# Side-chain substitutions in a minibinder against a cAMP-binding protein

The target is a Rhodospirillales protein annotated as cAMP-binding protein-catabolite gene activator and regulatory subunit of cAMP-dependent protein kinase.

Target sequence: MNNDRILERKVFYAGTKILKEGDEGDRAFLIQDGLVDIIKNGAIVASIGKGELLGEMALIDDKPRMATAIARTDVACIVISRDTFREKLAKADPFIRGLLNIFVRNIRNLSD

Starting binder: NIIEALKGFSPEELSKVFALFKIAKEARDNPITGKMRKRIIRKYAKAFQDIAKYILREELAKQ

Here is the predicted structure of the unmutated complex.
Amino acid sequence: MNNDRILERKVFYAGTKILKEGDEGDRAFLIQDGLVDIIKNGAIVASIGKGELLGEMALIDDKPRMATAIARTDVACIVISRDTFREKLAKADPFIRGLLNIFVRNIRNLSD
Amino acid sequence: NIIEALKGFSPEELSKVFALFKIAKEARDNPITGKMRKRIIRKYAKAFQDIAKYILREELAKQ
């Protein structure tokens, strides 16, 4: 069953908001091609590309998106749902699960 | 199994992870600059992303 899973794929055309600050989200995107700009307070604070995760905090918690993400180019990605991640996480070492929860907590605390 | 979960990380990477725990606690307890805060946040975000991709590694390899 799990060995036959095919993850959802998506394309976002240039100019599309992939994430909007303040929105709820339950998924992350692994960028396969293209570039995405991360926007906070009206300014681009980072750009991400192939091999990087977008929106990964949603894999662990249910807090709103921390920033807006806009496709700079056409973007192809693989969708990773919270449920898919939690299924794999449940099979991981309890220490690793604890680390991820602490990392999320620390990121959010420092972002206040 | 902690040892198997940590196979994807070098001793240097593990040292950085544990150092991040101390830095975040000190940053919470003491005044820091906004530049330092952003740098620490980026380090935690990078570590989280690396571990998340490690957990997903077999599923992503099938894609």

All structures and binding effects described here are computational predictions rather than measurements.

## 1. Asn1Glu/Arg37Glu

In the starting binder, Asn1 forms a backbone hydrogen bond to target Asp93, and Arg37 rests against target Leu110. With glutamate at both positions, the modelled interface deteriorates, and no reliable binding geometry emerges. Repulsion near Asp93 or poorer packing at Leu110 could be responsible. The starting design remains the running best.

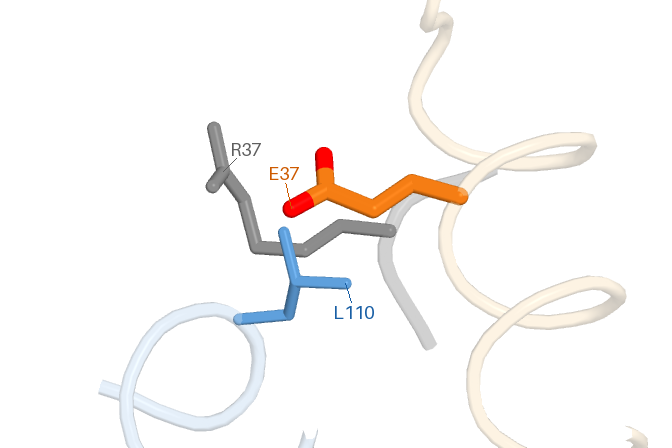
Arg37Glu beside target Leu110, with the old side chain gray, the new one orange and the target blue. Only one of the repeated predictions is pictured each time, with dashes for its possible hydrogen bonds; the description keeps to bonds found in a majority of the models.

## 2. Phe21Ile/Leu56Tyr

Binder Phe21 contacts target Leu99 and Ile102, while binder Leu56 meets target Ile80 and Phe85. The pair of substitutions is predicted to be deleterious. The binder's placement becomes uncertain, perhaps because isoleucine lacks reach or tyrosine crowds its site.

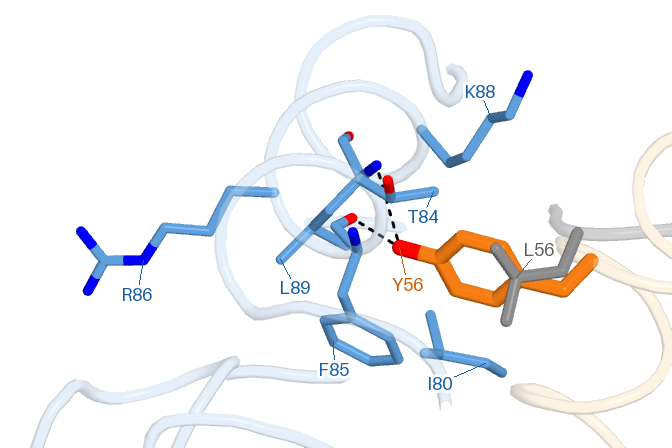
Leu56Tyr near target Ile80, Phe85 and Lys88.

## 3. Phe9Leu

Phe9, in a binder loop, has no consistent target contact. Leucine here is predicted to be neutral and is not retained. It reaches target Asp93 and Ile96, but losses elsewhere, including the hydrogen bond from binder Tyr44 to target Asn106, may offset the gain.

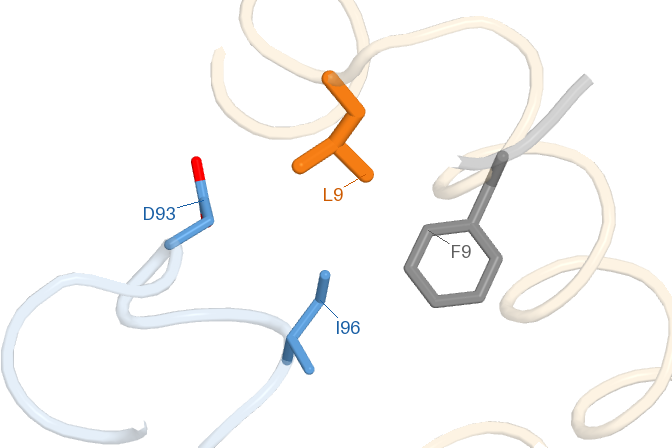
Phe9Leu beside target Asp93 and Ile96, with the old binder superimposed on the new pose.

## 4. Gln49Met

Binder Gln49 lies against target Glu52 and Leu53, hydrogen-bonding to the latter's backbone. The modelled interface is about as good with methionine, so the running best stands. The packing survives without the hydrogen bond, suggesting that this bond is dispensable or compensated.

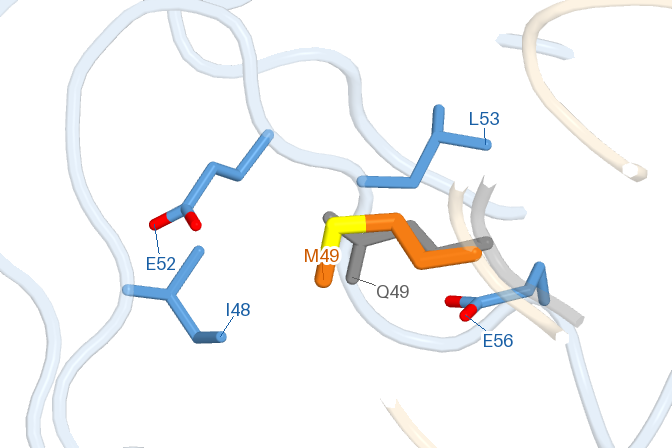
Gln49Met among target Ile48, Glu52, Leu53 and Glu56.

## 5. Ala27Glu/Ala47Trp

Binder Ala27 grazes target Leu110, and binder Ala47 sits against target Phe103. Together these substitutions are predicted to destabilize the complex. No dependable pose results. Tryptophan may be too bulky, although a charge near Leu110 could also be costly.

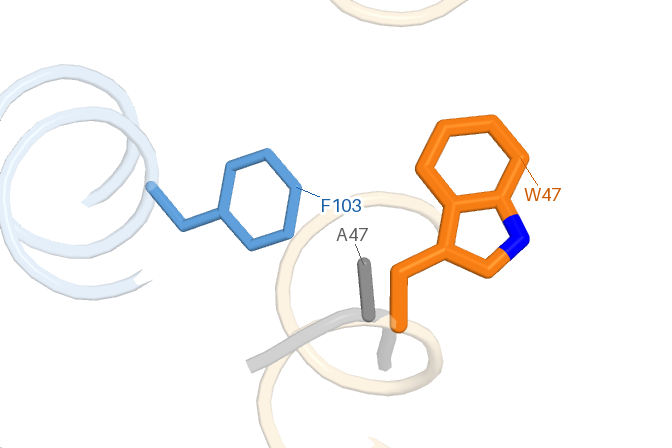
Ala47Trp beside target Phe103.

## 6. Phe48Asp

Phe48, on the binder's third helix, occupies a pocket formed by target Glu56, Met57, Ile60, Leu100, Phe103 and Val104. Aspartate is predicted to be strongly deleterious, leaving the binding mode undefined. The likely cost is burial of a carboxylate in a mostly nonpolar pocket whose only charged member is also acidic.

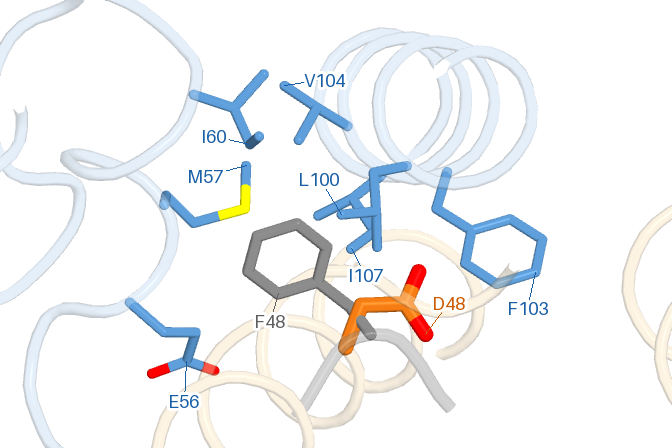
Phe48Asp superimposed on the earlier pose, among target Glu56, Met57, Leu100 and Phe103.

## 7. Phe48Leu

The same pocket now receives leucine in place of binder Phe48. The modelled interface improves, and this design becomes the running best. Leucine keeps the nonpolar partners, leaves target Glu56 and adds target Ile107. Its shape may fit better than a flat ring while preserving the hydrophobic character that aspartate lacks.

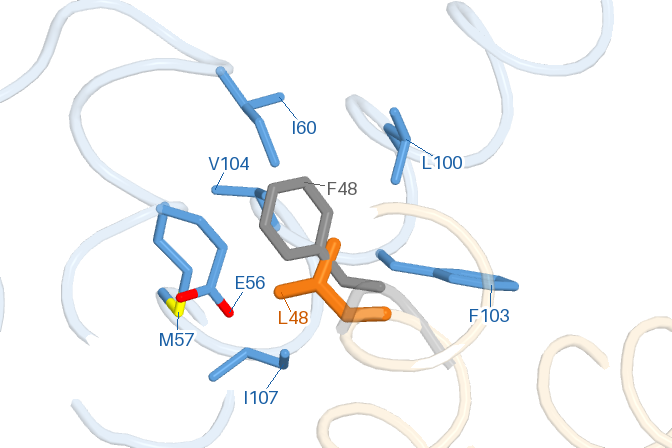
Phe48Leu among target Met57, Ile60, Phe103, Val104 and Ile107.

## 8. Ile40Leu

Binder Ile40 leans on target Leu110. Exchanging it for its isomer has little predicted effect, and isoleucine stays. Leucine makes the same contact, so the exact branching appears unimportant here.

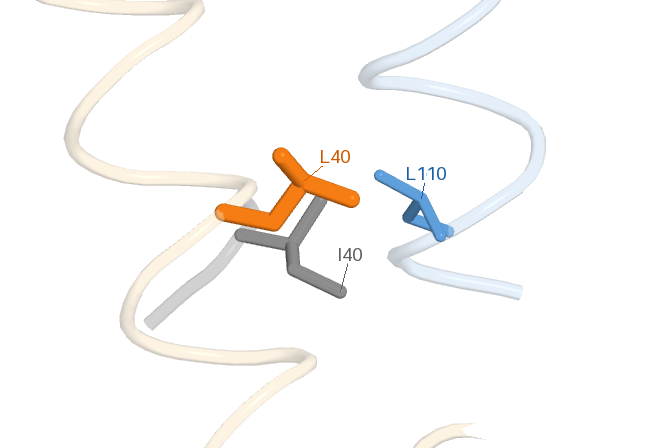
Ile40Leu beside target Leu110.

## 9. Ile51Val/Leu56Lys

Binder Ile51 touches target Leu100 and Phe103, while binder Leu56 now contacts target Leu53, Ile80, Phe85 and Lys88. The modelled interface deteriorates sharply, and the binder cannot be placed reliably. Lysine plausibly brings an unwelcome charge into a nonpolar patch beside Lys88, though the effect of valine cannot be separated.

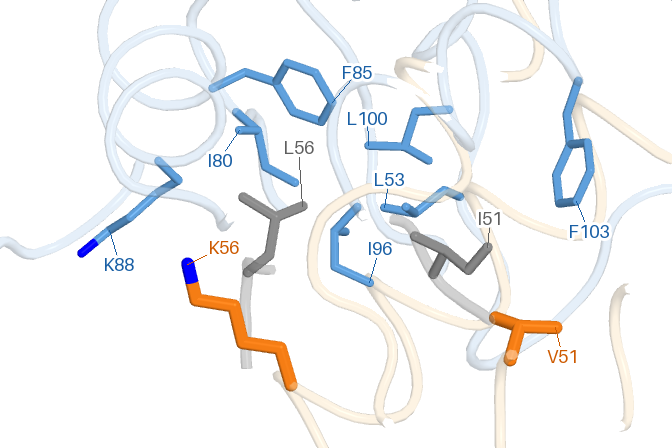
Ile51Val/Leu56Lys superimposed on the earlier pose, near target Phe85, Lys88, Leu100 and Phe103.

## 10. Lys16Phe/Leu20Tyr

Neither Lys16 nor Leu20, on the binder's second helix, consistently reaches the target. These substitutions are predicted to stabilize the complex greatly, and both enter the running best. Tyr20 lies against target Leu99, Ile102 and Phe103, whereas Phe16 only brushes target Ile96, Leu99 and Phe103. Binder Phe9 also gains contact with target Asp93 and Phe95, and binder Glu13 with target Ile96. Broader coverage of this hydrophobic target helix probably explains the benefit, which belongs to the pair.

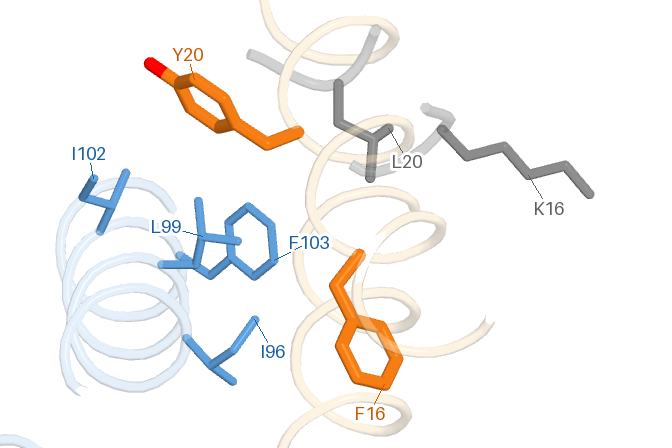
Lys16Phe/Leu20Tyr near target Ile96, Leu99, Ile102 and Phe103, with the old binder superimposed on the new pose.

## 11. Tyr20Phe

This substitution removes the hydroxyl from binder Tyr20, which touches target Leu99, Ile102 and Phe103. The change is predicted to be neutral, and tyrosine is kept. Phenylalanine holds the same partners, implying that the ring supplies the useful contact.

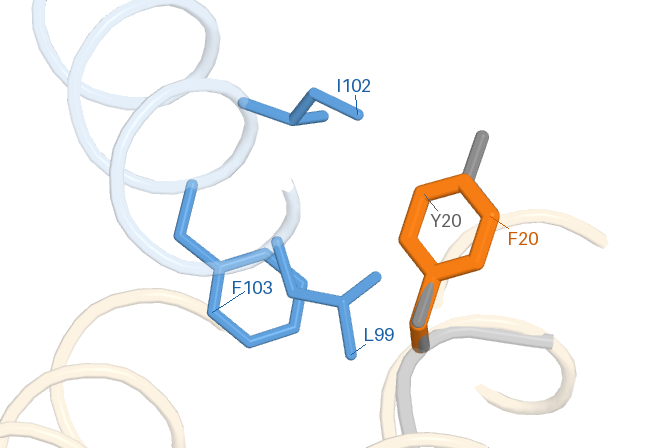
Tyr20Phe against target Leu99, Ile102 and Phe103.

## 12. Phe9Leu/Ile51Thr

Binder Phe9 now contacts target Asp93, Phe95 and Ile96, and binder Ile51 contacts target Leu99, Leu100 and Phe103. The combination is predicted to be beneficial and becomes the running best. Leu9 preserves the loop's contacts, while Thr51 keeps only Leu100. Binder Ala5 and Ile55 gain target Phe95 and Leu100, respectively, but other contacts lapse, leaving no clear explanation. Phe9Leu alone is neutral in the different background of design 3, so neither substitution can take sole credit.

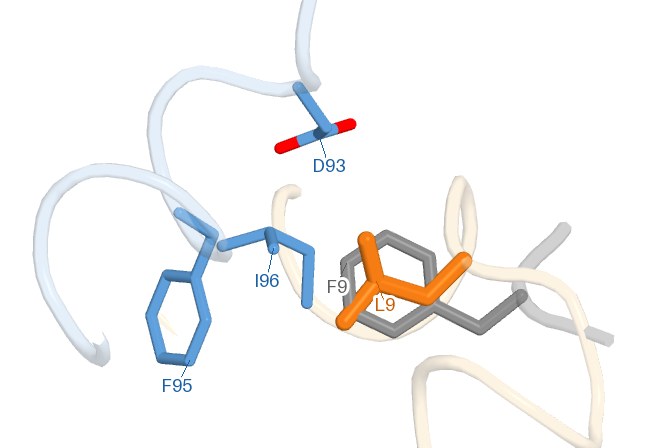
Phe9Leu beside target Asp93, Phe95 and Ile96.

## 13. Ala5Met/Lys62Gln

Binder Ala5 meets target Phe95, and binder Lys62 has only glancing contact with target Asn3. Predicted stability hardly changes, and neither substitution is adopted. Met5 still touches Phe95 and Gln62 reaches target Asp4, suggesting tolerant positions at the periphery.

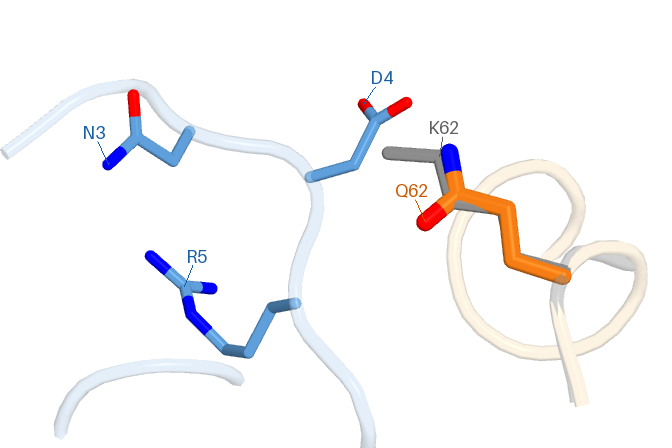
Lys62Gln near target Asn3, Asp4 and Arg5.

## 14. Ala47Trp/Glu59Met

Binder Ala47 adjoins target Phe103, while binder Glu59 touches target Thr84 and forms salt bridges with target Arg5 and Lys88. A large destabilization is predicted. Trp47 contacts target Leu99, Leu100 and Phe103, and Met59 contacts target Leu7, Ile80, Thr84 and Lys88. The added packing apparently cannot repay the loss of the salt bridges and of binder Tyr44's hydrogen bond. Crowding by tryptophan would also fit design 5.

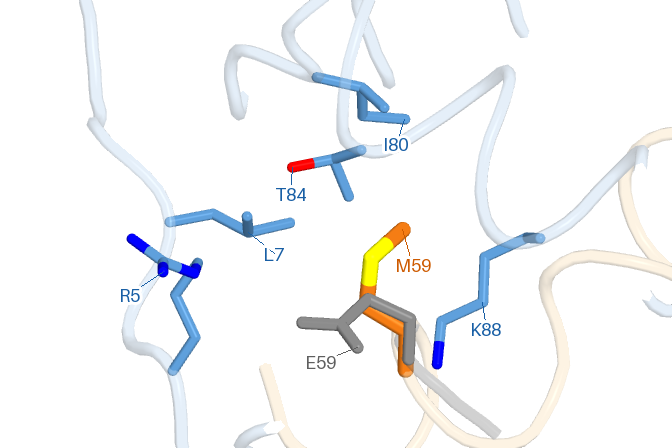
Glu59Met among target Arg5, Leu7, Ile80, Thr84 and Lys88.

## 15. Lys53Tyr/Lys62Thr

Binder Lys53 hydrogen-bonds to the backbone of target Gly51 and rests on target Leu53, while binder Lys62 skims target Asn3. The modelled interface holds level, leaving the running best unchanged. Tyr53 turns to target Leu30, possibly an even trade, and Thr62 makes only marginal contact.

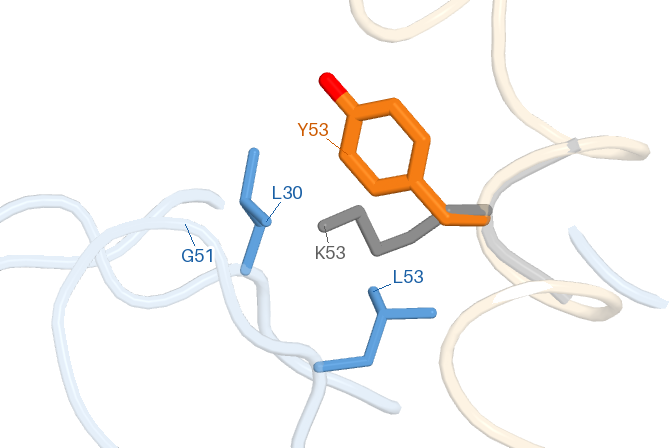
Lys53Tyr near target Leu30, Gly51 and Leu53.

## 16. Leu48Ile/Lys53Phe

In the running best, Leu48 contacts target Glu56, Met57, Phe103, Val104 and Ile107, and Lys53 engages target Gly51 and Leu53. Replacing both is predicted to be deleterious. Ile48 keeps the pocket contacts and adds target Leu100, while Phe53 retains Leu53 without the hydrogen bond. Because design 15 tolerates losing that bond, the β-branched shape of isoleucine is a plausible but unproven cause.

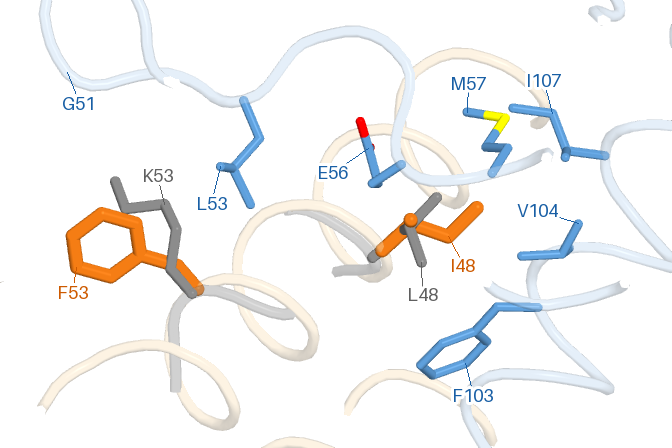
Leu48Ile/Lys53Phe near target Gly51, Leu53, Met57, Phe103 and Ile107.

## 17. Ala47Ile/Leu56Lys

Binder Ala47 faces target Phe103, and binder Leu56 sits among target Leu53, Ile80, Phe85 and Lys88. This pair is predicted to destabilize the complex severely, with no well-defined pose. The parallel with design 9 casts suspicion on lysine, although extra bulk at position 47 may contribute.

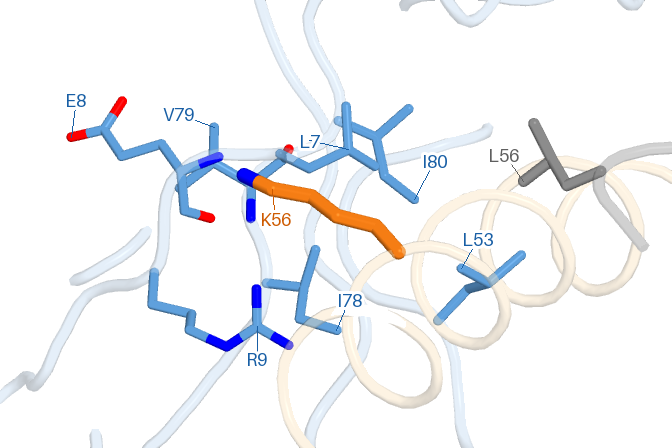
Leu56Lys superimposed on the earlier pose, near target Leu7, Leu53, Ile78 and Ile80.

## 18. Tyr44Lys/Gln63Tyr

Binder Tyr44 spans target Phe103, Asn106, Ile107 and Leu110, hydrogen-bonding to Asn106. Binder Gln63 touches target Leu7 and Ile78 and forms backbone-mediated hydrogen bonds with target Arg5, Leu7 and Arg9. The modelled interface deteriorates greatly. Lys44 keeps the Asn106 bond but loses Leu110, and Tyr63 gives up the bonds to Arg5 and Arg9. Either set of losses could matter.

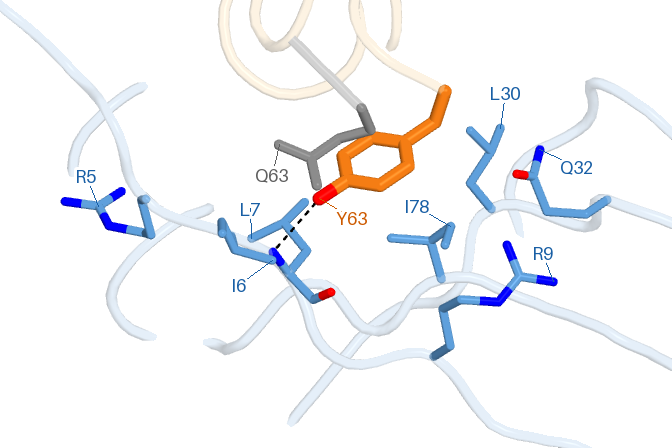
Gln63Tyr near target Arg5, Leu7, Arg9 and Ile78.

## 19. Phe16Asp/Tyr44Ser

Binder Phe16 lightly contacts target Ile96, Leu99 and Phe103, and binder Tyr44 covers the target helix from Phe103 to Leu110. Replacing both rings is predicted to be highly deleterious. Asp16 has no persistent partner, and Ser44 reaches only target Ile107. Binder Tyr20 takes up a hydrogen bond to target Asn106, but this seemingly cannot replace the lost nonpolar coverage.

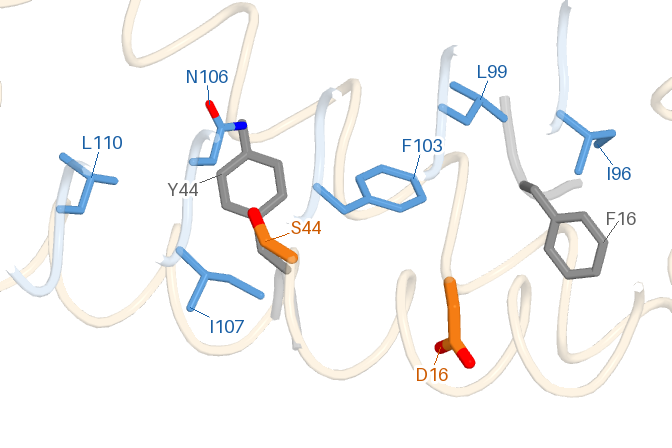
Phe16Asp/Tyr44Ser along target Ile96, Leu99, Phe103, Asn106, Ile107 and Leu110.

## The best design and what the predictions favor

Design 12 is the best overall. It carries Phe9Leu/Lys16Phe/Leu20Tyr/Phe48Leu/Ile51Thr, and its confidently modelled interface is far better than that of the starting binder.

Final sequence: NIIEALKGLSPEELSFVFAYFKIAKEARDNPITGKMRKRIIRKYAKALQDTAKYILREELAKQ

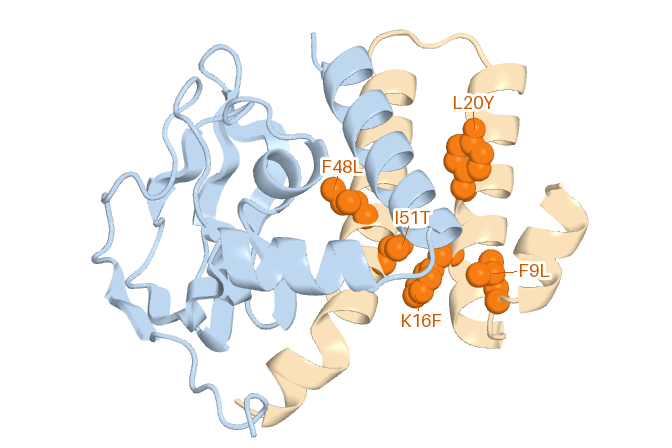
The final complex, with the target pale blue, the binder pale orange and the side chains that differ from the start as orange spheres.

The predictions favor broad hydrophobic coverage of the target's helical surface from Phe95 to Leu110. On the binder, leucine is the best residue tried in the pocket at position 48. Aromatic residues at 16 and 20 are favored as a pair, with tyrosine or phenylalanine serving at 20, and Leu9 and Thr51 are likewise favored together.

Evidence from paired substitutions supports keeping the binder's aromatic Tyr44, small Ala47 and aliphatic Leu56. It also supports an acidic residue at 59, facing target Arg5 and Lys88, and a hydrogen-bonding glutamine at 63. Binder positions 5, 40, 49 and 62 tolerate the changes tried, and 53 accepts tyrosine.

The clearest thing to avoid is aspartate at binder position 48. Lysine or tyrosine at 56, bulk at 47, and removal of the ring at 44 or the salt bridges at 59 also accompany poorer predicted binding, though none is isolated. Extra contacts appear to help only when the side chain's shape and charge suit the site.